# Antibody recognition of a helical site on an Ancylobacter DUF982 protein

An arginine projects from a helix of the DUF982 domain-containing protein of Ancylobacter and meets both chains of an antibody Fv. All structures and binding outcomes described here come from computation rather than experiment.

Target sequence: MSESFWDACFDRPLPTREGRNLRTLRDAYEFIRERCAYPGHPLAAATLGALRLAAQSGGSPDAKRAQERAARLMRINRWGRN

Starting design: VH: EVQLVESGGGLVQPGKSLKLSCEASGFTFSNYSMHWVRQAPGRGLESVAYIHRDGSVTKYADAVKGRFTVSRDNAKNLLFLQMNILKSEDTAMYYCARHGVTGLYWGQGTMVTVSS VL: DIQMTQSPSSLPASLGDRVTINCQASQDIYNWVNWYQQKPGKAPKLLIYYANNLEDGVPSRFSGSGSGRDSSFTISSLESEDIGSYYCQQDFVAFVTFGPGTKLEIK

Predicted complex (target, then binder):
């Protein structure tokens, strides 16, 4: 049906080191998948799962939790601007 | 209706170049990352190239790095594969594939035969 | 790259049989595995995504499971239209990779 849940926006964009802004669930999902180094990272898998859950549910609390996990993952891996 | 139509295949000599195209319709092309996937006759599926929806990230199979270049023109709904220094092992059906978050949607393919 | 293996490579079966195909990844891919059917001379068609979700229009006799490195695909009762090749595919990282395929044939 709708790709619109994947296009749901975060409260604030997640800025990347390269100067991009991850604005939607889809943005974060693709960004992480491009950077999942093998062997897989359990934190990356958990974050991708949270993004997928948020896209499936369409719920604001799920999107916020996914945003927080993505931001944390980006900090730990130094993928973000902070 | 979602459609992907590949073109540009043909018979080509080793060492030569060929450029494949894929025309997309029935969906917002610029929202999707895309792949080229090939299948040698009687063989399995092999990913060749990946390109992010805005073109900012590309990835390649080791066998084609330095020889193949994937690109896209989002204004024209076109995906391209530039294939240089072709080898006999590049002989395959080449599929254009849309990468949604739930899997790949495939075109019908275009055949590339590399033979002297 | 994440390498995928698949067994069996060839699977002769009778109509009505329960058929199972196994797939294994070189690293954890959790439930990020998809399954495709390819009929001779045709492009692959998505059957199952995220290990166990049926794509729209796919008959309920098809099912899947997967966690960690291991996944499986099952046809509960084989029909003549199910003949073809089946591929697993990891979707955990952006550069997706495929299993070598299983050719399903009628005995």
């Amino acid at each position: 049906m709708s790709e619109s849940f994947w296009d749901a926006c975060f409260d604030r964009p997640l800025p990347t080191r390269e100067g991009r802004n991850l604005r939607t669930l889809r943005d974060a999902y693709e960004f992480i998948r491009e950077r999942c180094a093998y062997p897989g990272h359990p934190l990356a898998a958990a974050t991708l799962g949270a993004l997928r859950l948020a896209a499936q549910s369409g719920g604001s609390p799920d999107a916020k939790r996914a945003q927080e996990r993505a931001a944390r993952l980006m900090r730990i891996n130094r993928w973000g601007r902070n | 209706e979602v459609q992907l139509v590949e073109s540009g295949g043909g018979l080509v000599q080793p060492g030569k170049s060929l450029k494949l195209s894929c025309e997309a319709s029935g969906f917002t092309f610029s929202n999707y990352s895309m792949h080229w996937v090939r299948q040698a006759p009687g063989r399995g599926l092999e990913s060749v190239a990946y390109i992010h929806r805005d073109g900012s990230v590309t990835k390649y199979a080791d066998a084609v790095k330095g020889r193949f270049t994937v690109s896209r023109d989002n204004a024209k709904n076109l995906l391209f594969l530039q294939m240089n220094i072709l080898k006999s092992e590049d002989t395959a059906m080449y599929y254009c594939a849309r990468h949604g978050v739930t899997g790949l949607y495939w075109g019908q393919g275009t055949m590339v035969t590399v033979s002297s | 790259d994440i390498q995928m293996t698949q067994s069996p490579s060839s699977l002769p079966a009778s109509l009505g049989d329960r058929v199972t195909i196994n797939c294994q990844a070189s690293q954890d891919i959790y439930n990020w595995v998809n399954w495709y059917q390819q009929k001779p001379g045709k492009a692959p068609k998505l059957l199952i995504y995220y290990a166990n979700n049926l794509e729209d229009g796919v008959p309920s006799r098809f099912s899947g499971s997967g966690s960690g490195r291991d996944s499986s695909f099952t046809i509960s009762s084989l029909e003549s239209e199910d003949i073809g090749s089946y591929y697993c595919q990891q979707d955990f990282v952006a550069f997706v990779t495929f299993g070598p395929g299983t050719k399903l044939e009628i005995k």

Binder residues are marked HC (heavy chain) or LC (light chain), target residues carry no prefix, and numbering is sequential along each chain.

The arginine, R33, initially forms a salt bridge with LC D91 and hydrogen bonds with HC H99 and the backbone of LC A94. On one side, D27, E30 and E34 present an acidic face to the heavy chain. On the other, Y29, A45, L48, G49 and R52 meet light-chain aromatic rings. Each variant is built on, and compared with, the best design so far, called the template.

## The acidic face and CDR-H2

The first variant combines HC H52R with LC Y50D, and predicted affinity decreases sharply. In the template, the histidine lies against E30 and hydrogen-bonds to E34, while the tyrosine bonds to Y29 and rests on R52. The variant cannot be placed reliably, so the loss of either ring could be responsible.

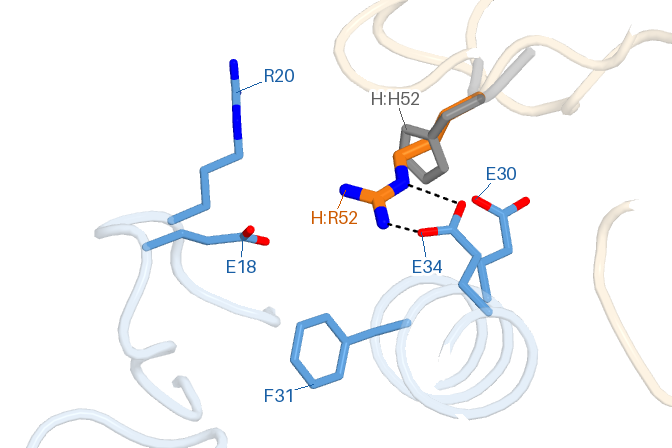
HC H52R near E30, F31 and E34, with the old side chain in gray, the new one in orange and target residues in blue. Each close-up shows one of several predicted models, with close polar atoms joined by dashes; only those that persist from model to model count as bonds in the text.

With HC R53D and LC Y50E, the antibody is expected to be a much weaker binder. HC R53 forms salt bridges with D27 and E30, which an aspartate would probably repel. No dependable complex emerges to confirm this, and the light-chain replacement may also contribute.

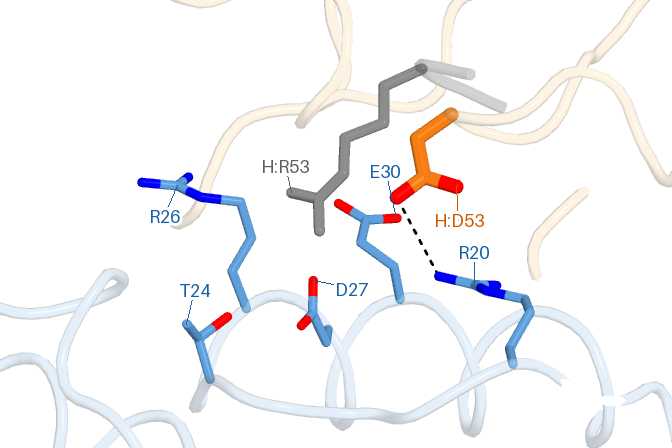
HC R53D beside R26, D27 and E30.

Pairing HC H52S with HC R53K increases predicted affinity, and this variant becomes the template. Serine gives up the histidine's bond to E34, while lysine keeps the bridge to D27 but loses that to E30. Lysine also avoids the arginine's close approach to the positive R26. Reduced repulsion may outweigh the lost contacts, although neither replacement is tested alone.

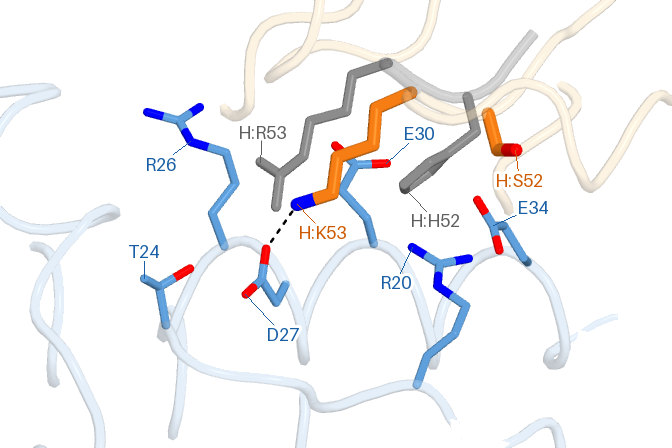
HC H52S and HC R53K with R26, D27, E30 and E34.

HC S33Y together with LC Y49R brings a large decrease in predicted affinity. Where serine now only grazes E30, tyrosine lies against it and bonds to E34, and the framework arginine trades contact with M1 for a salt bridge to E3. However, HC Y50 and HC K59 lose their hydrogen bonds to E34, suggesting that the added ring displaces established partners.

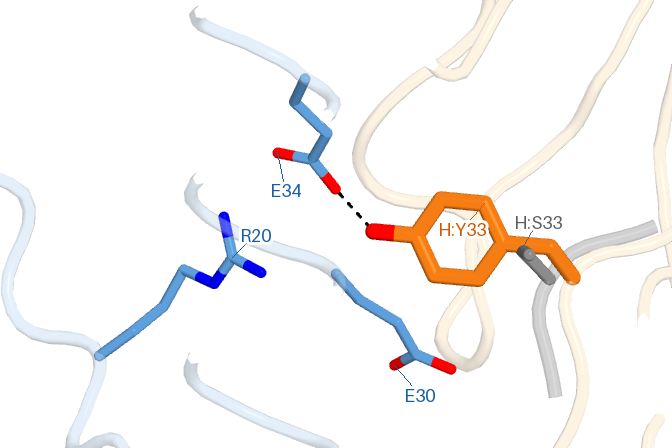
HC S33Y with R20, E30 and E34.

A variant carrying HC N31D and HC K53Y is expected to be a far weaker binder. HC position 31 remains at the fringe of R26, whereas the tyrosine engages R20 in place of the lysine's bridge to D27. HC T102 also loses contact with M1. Removing a positive charge and adding a negative one plausibly suits this acidic face poorly.

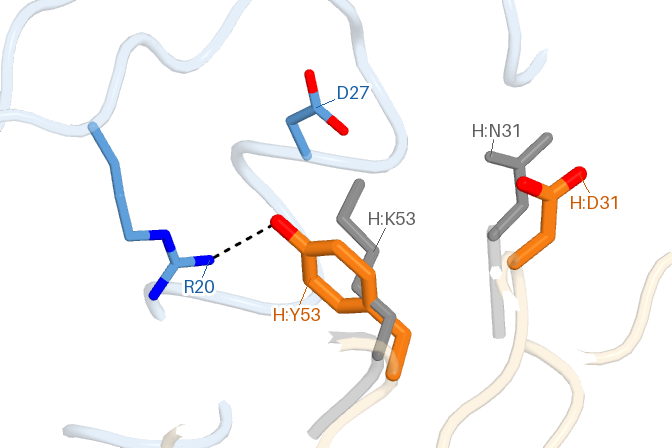
HC N31D and HC K53Y shown with R20 and D27.

## CDR-H3 and the target's N-terminal segment

The replacements HC V101Q and HC T102Y leave predicted affinity essentially unchanged, and the template is kept. Glutamine retains valine's contacts with W6 and Y29 and adds hydrogen bonds to R26 and E30. Tyrosine bonds to W6, where threonine touches M1. The new bonds may only repay the cost of stripping water from polar groups.

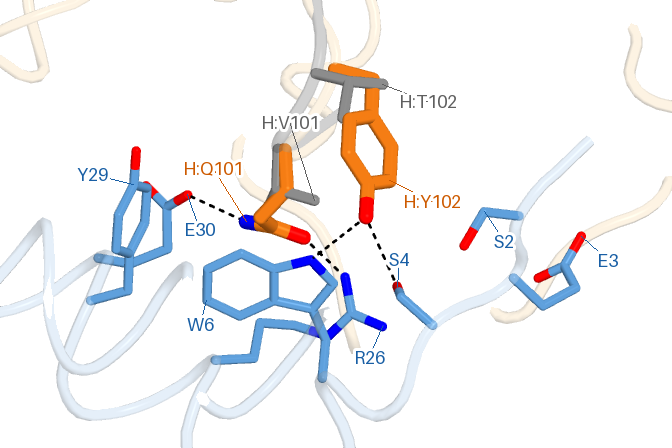
HC V101Q and HC T102Y among W6, R26, Y29 and E30.

## The light-chain loops

Predicted affinity decreases steeply when LC Y50K accompanies LC A94V. The template's tyrosine touches M1 and R52, and its alanine sits against E34 while bonding backbone to backbone with R33. The variant has no reliable bound arrangement, so repulsion between lysine and R52, or crowding by valine, remains conjecture.

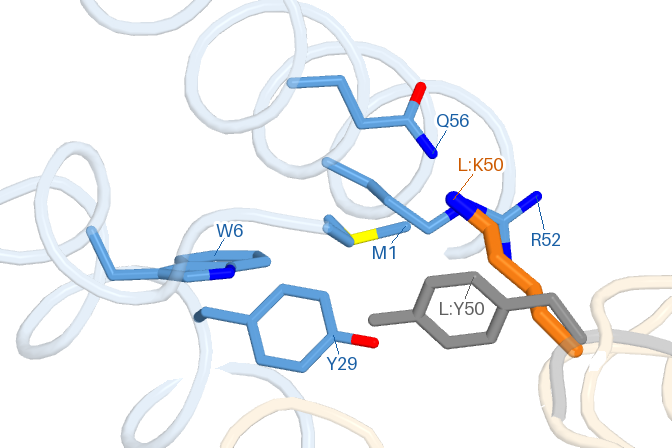
LC Y50K, laid onto the template's pose, near M1, Y29 and R52.

LC A94Q alone is expected to give a much weaker binder. Its position on the target is uncertain, but the single replacement isolates the sensitivity of this site. A backbone hydrogen bond to R33 requires close approach, which probably leaves little room for more than a methyl group.

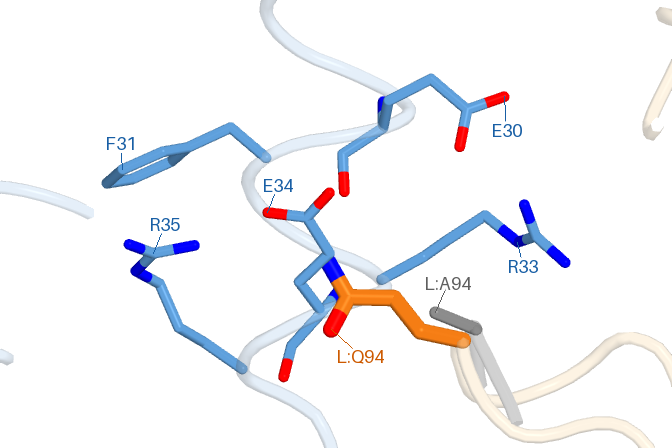
LC A94Q beside R33, E34 and R35.

LC V93T makes no appreciable difference to predicted affinity and is not retained. Threonine is similar to valine in shape and touches C36 as valine does, while LC F92 gains contact there too. A hydroxyl group appears to be tolerated.

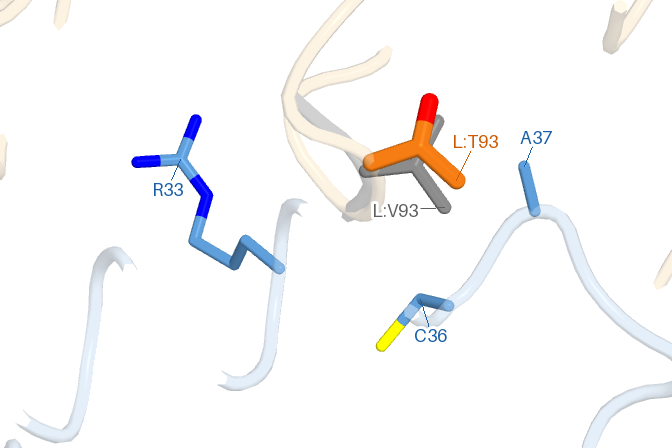
LC V93T with R33, C36 and A37.

With LC W32I, predicted affinity decreases. Tryptophan spreads across L48, G49 and R52 and hydrogen-bonds to Y29, whereas isoleucine scarcely reaches Y29 and L48. LC N31 also loses its bond to R52. Glycine leaves space on a helix surface that a broad ring can cover, and new contacts elsewhere with R33, C36 and P42 apparently do not compensate.

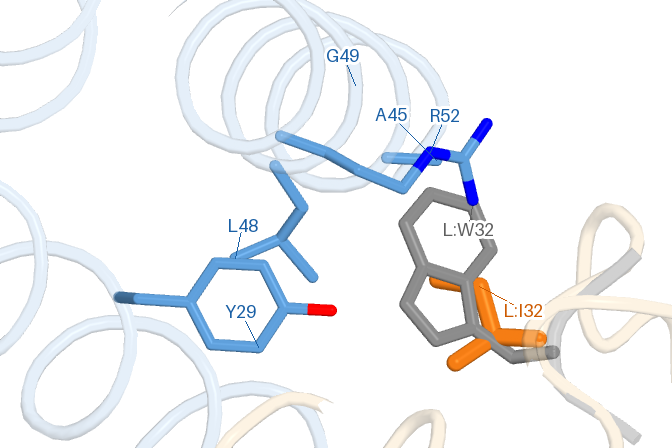
LC W32I opposite Y29, L48, G49 and R52.

The combination of LC Y30E and LC V93P is expected to be a substantially weaker binder. Tyrosine's contact with A45 and valine's with C36 both fade, and LC W32 loses its hydrogen bond to Y29, though it still touches the ring. Lost aromatic surface or a loop constrained by proline could explain the decline.

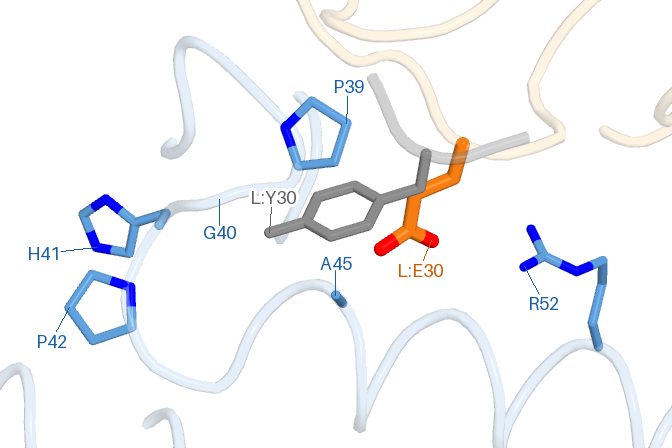
LC Y30E near H41, P42 and A45.

## CDR-H3 and the surrounding loops

Introducing HC Y32M and HC V101F increases predicted affinity, and both enter the template. Methionine preserves the contact with R26, while phenylalanine lies against E3 and W6, compared with W6 and Y29 for valine. HC N31 gains a bond to D7, although contacts with M1 and C36 lapse. Aromatic contact with W6 is a plausible benefit, but the replacements cannot be credited separately.

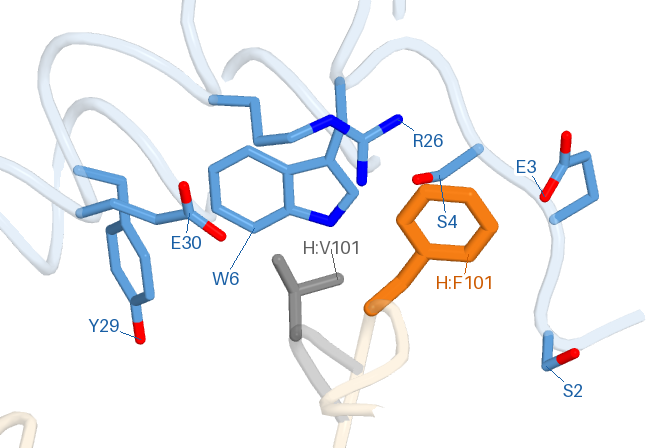
HC V101F with E3, W6 and Y29.

HC F101L with LC D91Y decreases predicted affinity greatly. The pair removes both the ring beside W6 and the carboxylate that pairs with R33. Losing the salt bridge seems likely to be costly, but without a trustworthy model of the complex the cause is unresolved.

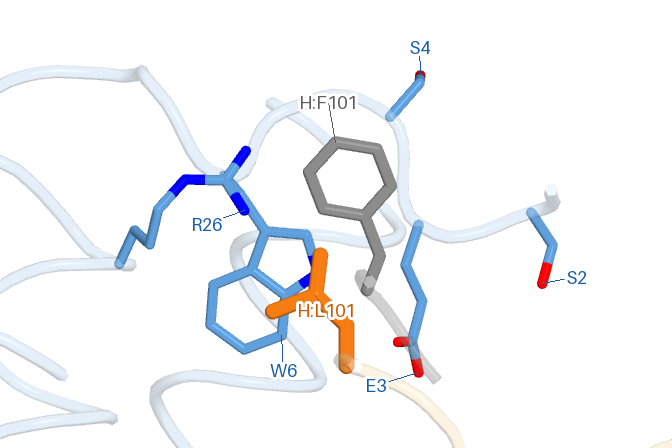
HC F101L near E3, W6 and R26.

The variant with HC M32Q and LC N31Q is expected to bind about as well as the template, which stays in place. Neither glutamine holds a steady contact, so the contact with R26 and the bond to R52 disappear, while LC V93 again touches C36. The lost interactions appear to be peripheral.

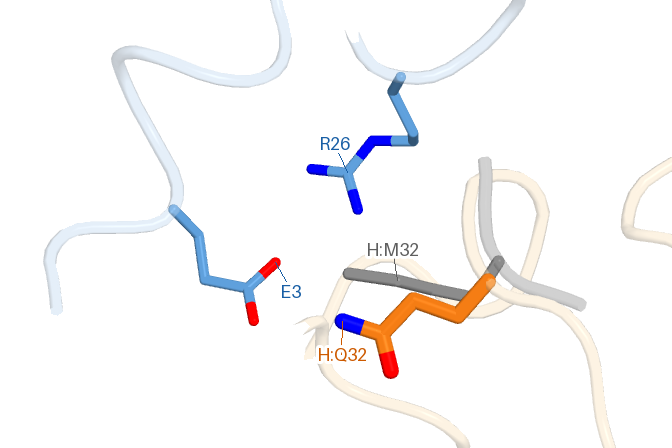
HC M32Q shown with E3 and R26.

Predicted affinity holds roughly steady with LC Y50W and LC V93I, and neither is carried forward. Tryptophan keeps tyrosine's contact with R52 and extends to Q56. Isoleucine preserves the backbone bond to R33 and reaches C36. The extra surface seems to be accommodated without clear benefit.

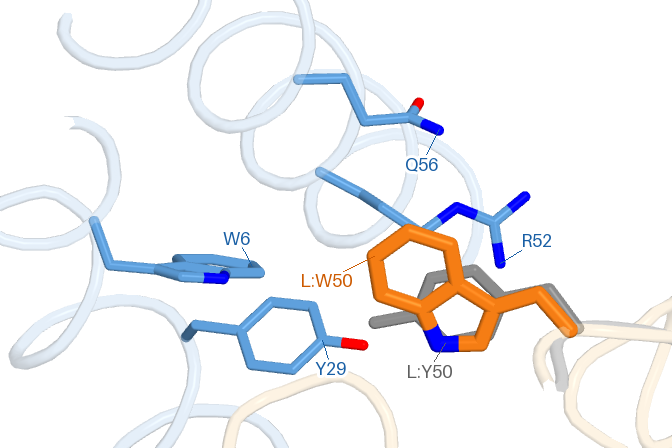
LC Y50W beside Y29, R52 and Q56.

HC H99D alone is expected to give a stronger binder and is adopted. Histidine only brushes R33 in this template, whereas aspartate forms a salt bridge with it. HC K53 also settles against R26 and D27 and gains a backbone hydrogen bond with E30. The likeliest explanation is that R33 now has an acidic partner from each chain.

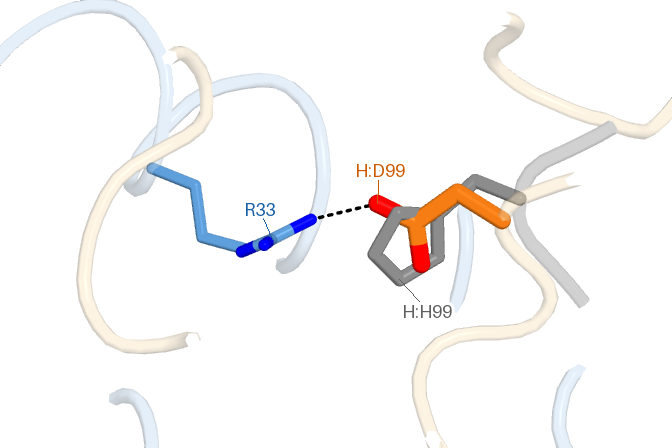
HC H99D beside R33.

## The interface as a whole

The best design carries HC Y32M, HC H52S, HC R53K, HC H99D and HC V101F with an unchanged light chain. It is expected to be a far stronger binder than the starting design, and its interface is modelled with confidence.

Final design: VH: EVQLVESGGGLVQPGKSLKLSCEASGFTFSNMSMHWVRQAPGRGLESVAYISKDGSVTKYADAVKGRFTVSRDNAKNLLFLQMNILKSEDTAMYYCARDGFTGLYWGQGTMVTVSS VL: DIQMTQSPSSLPASLGDRVTINCQASQDIYNWVNWYQQKPGKAPKLLIYYANNLEDGVPSRFSGSGSGRDSSFTISSLESEDIGSYYCQQDFVAFVTFGPGTKLEIK

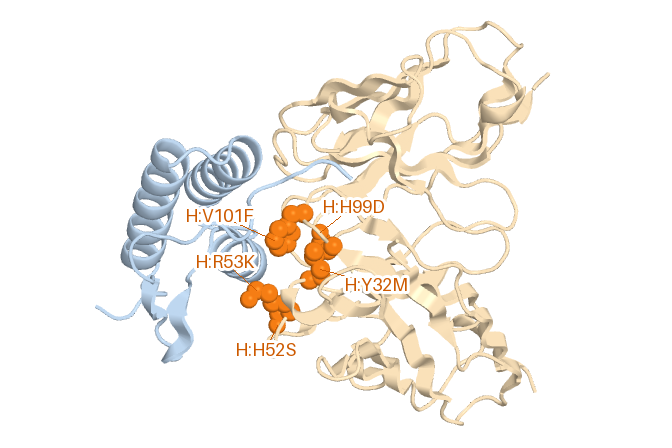
The final complex, with the target in pale blue, the binder in pale orange and side chains that differ from the start as orange spheres.

The predictions favor aspartates at HC 99 and LC 91 around R33, with a small residue at LC 94 that lets the backbones meet. On the acidic face they favor lysine at HC 53 opposite D27, accompanied by serine at HC 52. Keeping HC 33 small appears to leave HC Y50 and HC K59 free to hold E34.

Aromatic rings complete the preferred surface: tryptophan at LC 32 over L48 and G49, LC Y30 and LC F92 against A45, tyrosine or tryptophan at LC 50 against R52, and phenylalanine at HC 101 beside W6. The preferences at HC 99, LC 32 and LC 94 are the best supported, because single replacements isolate them.

The predictions argue against enlarging LC A94 or removing the ring of LC W32. On the less direct evidence of paired replacements, they also disfavor a charge at LC 50, proline at LC 93, arginine at HC 52, and loss of the charge at HC 53 or LC 91.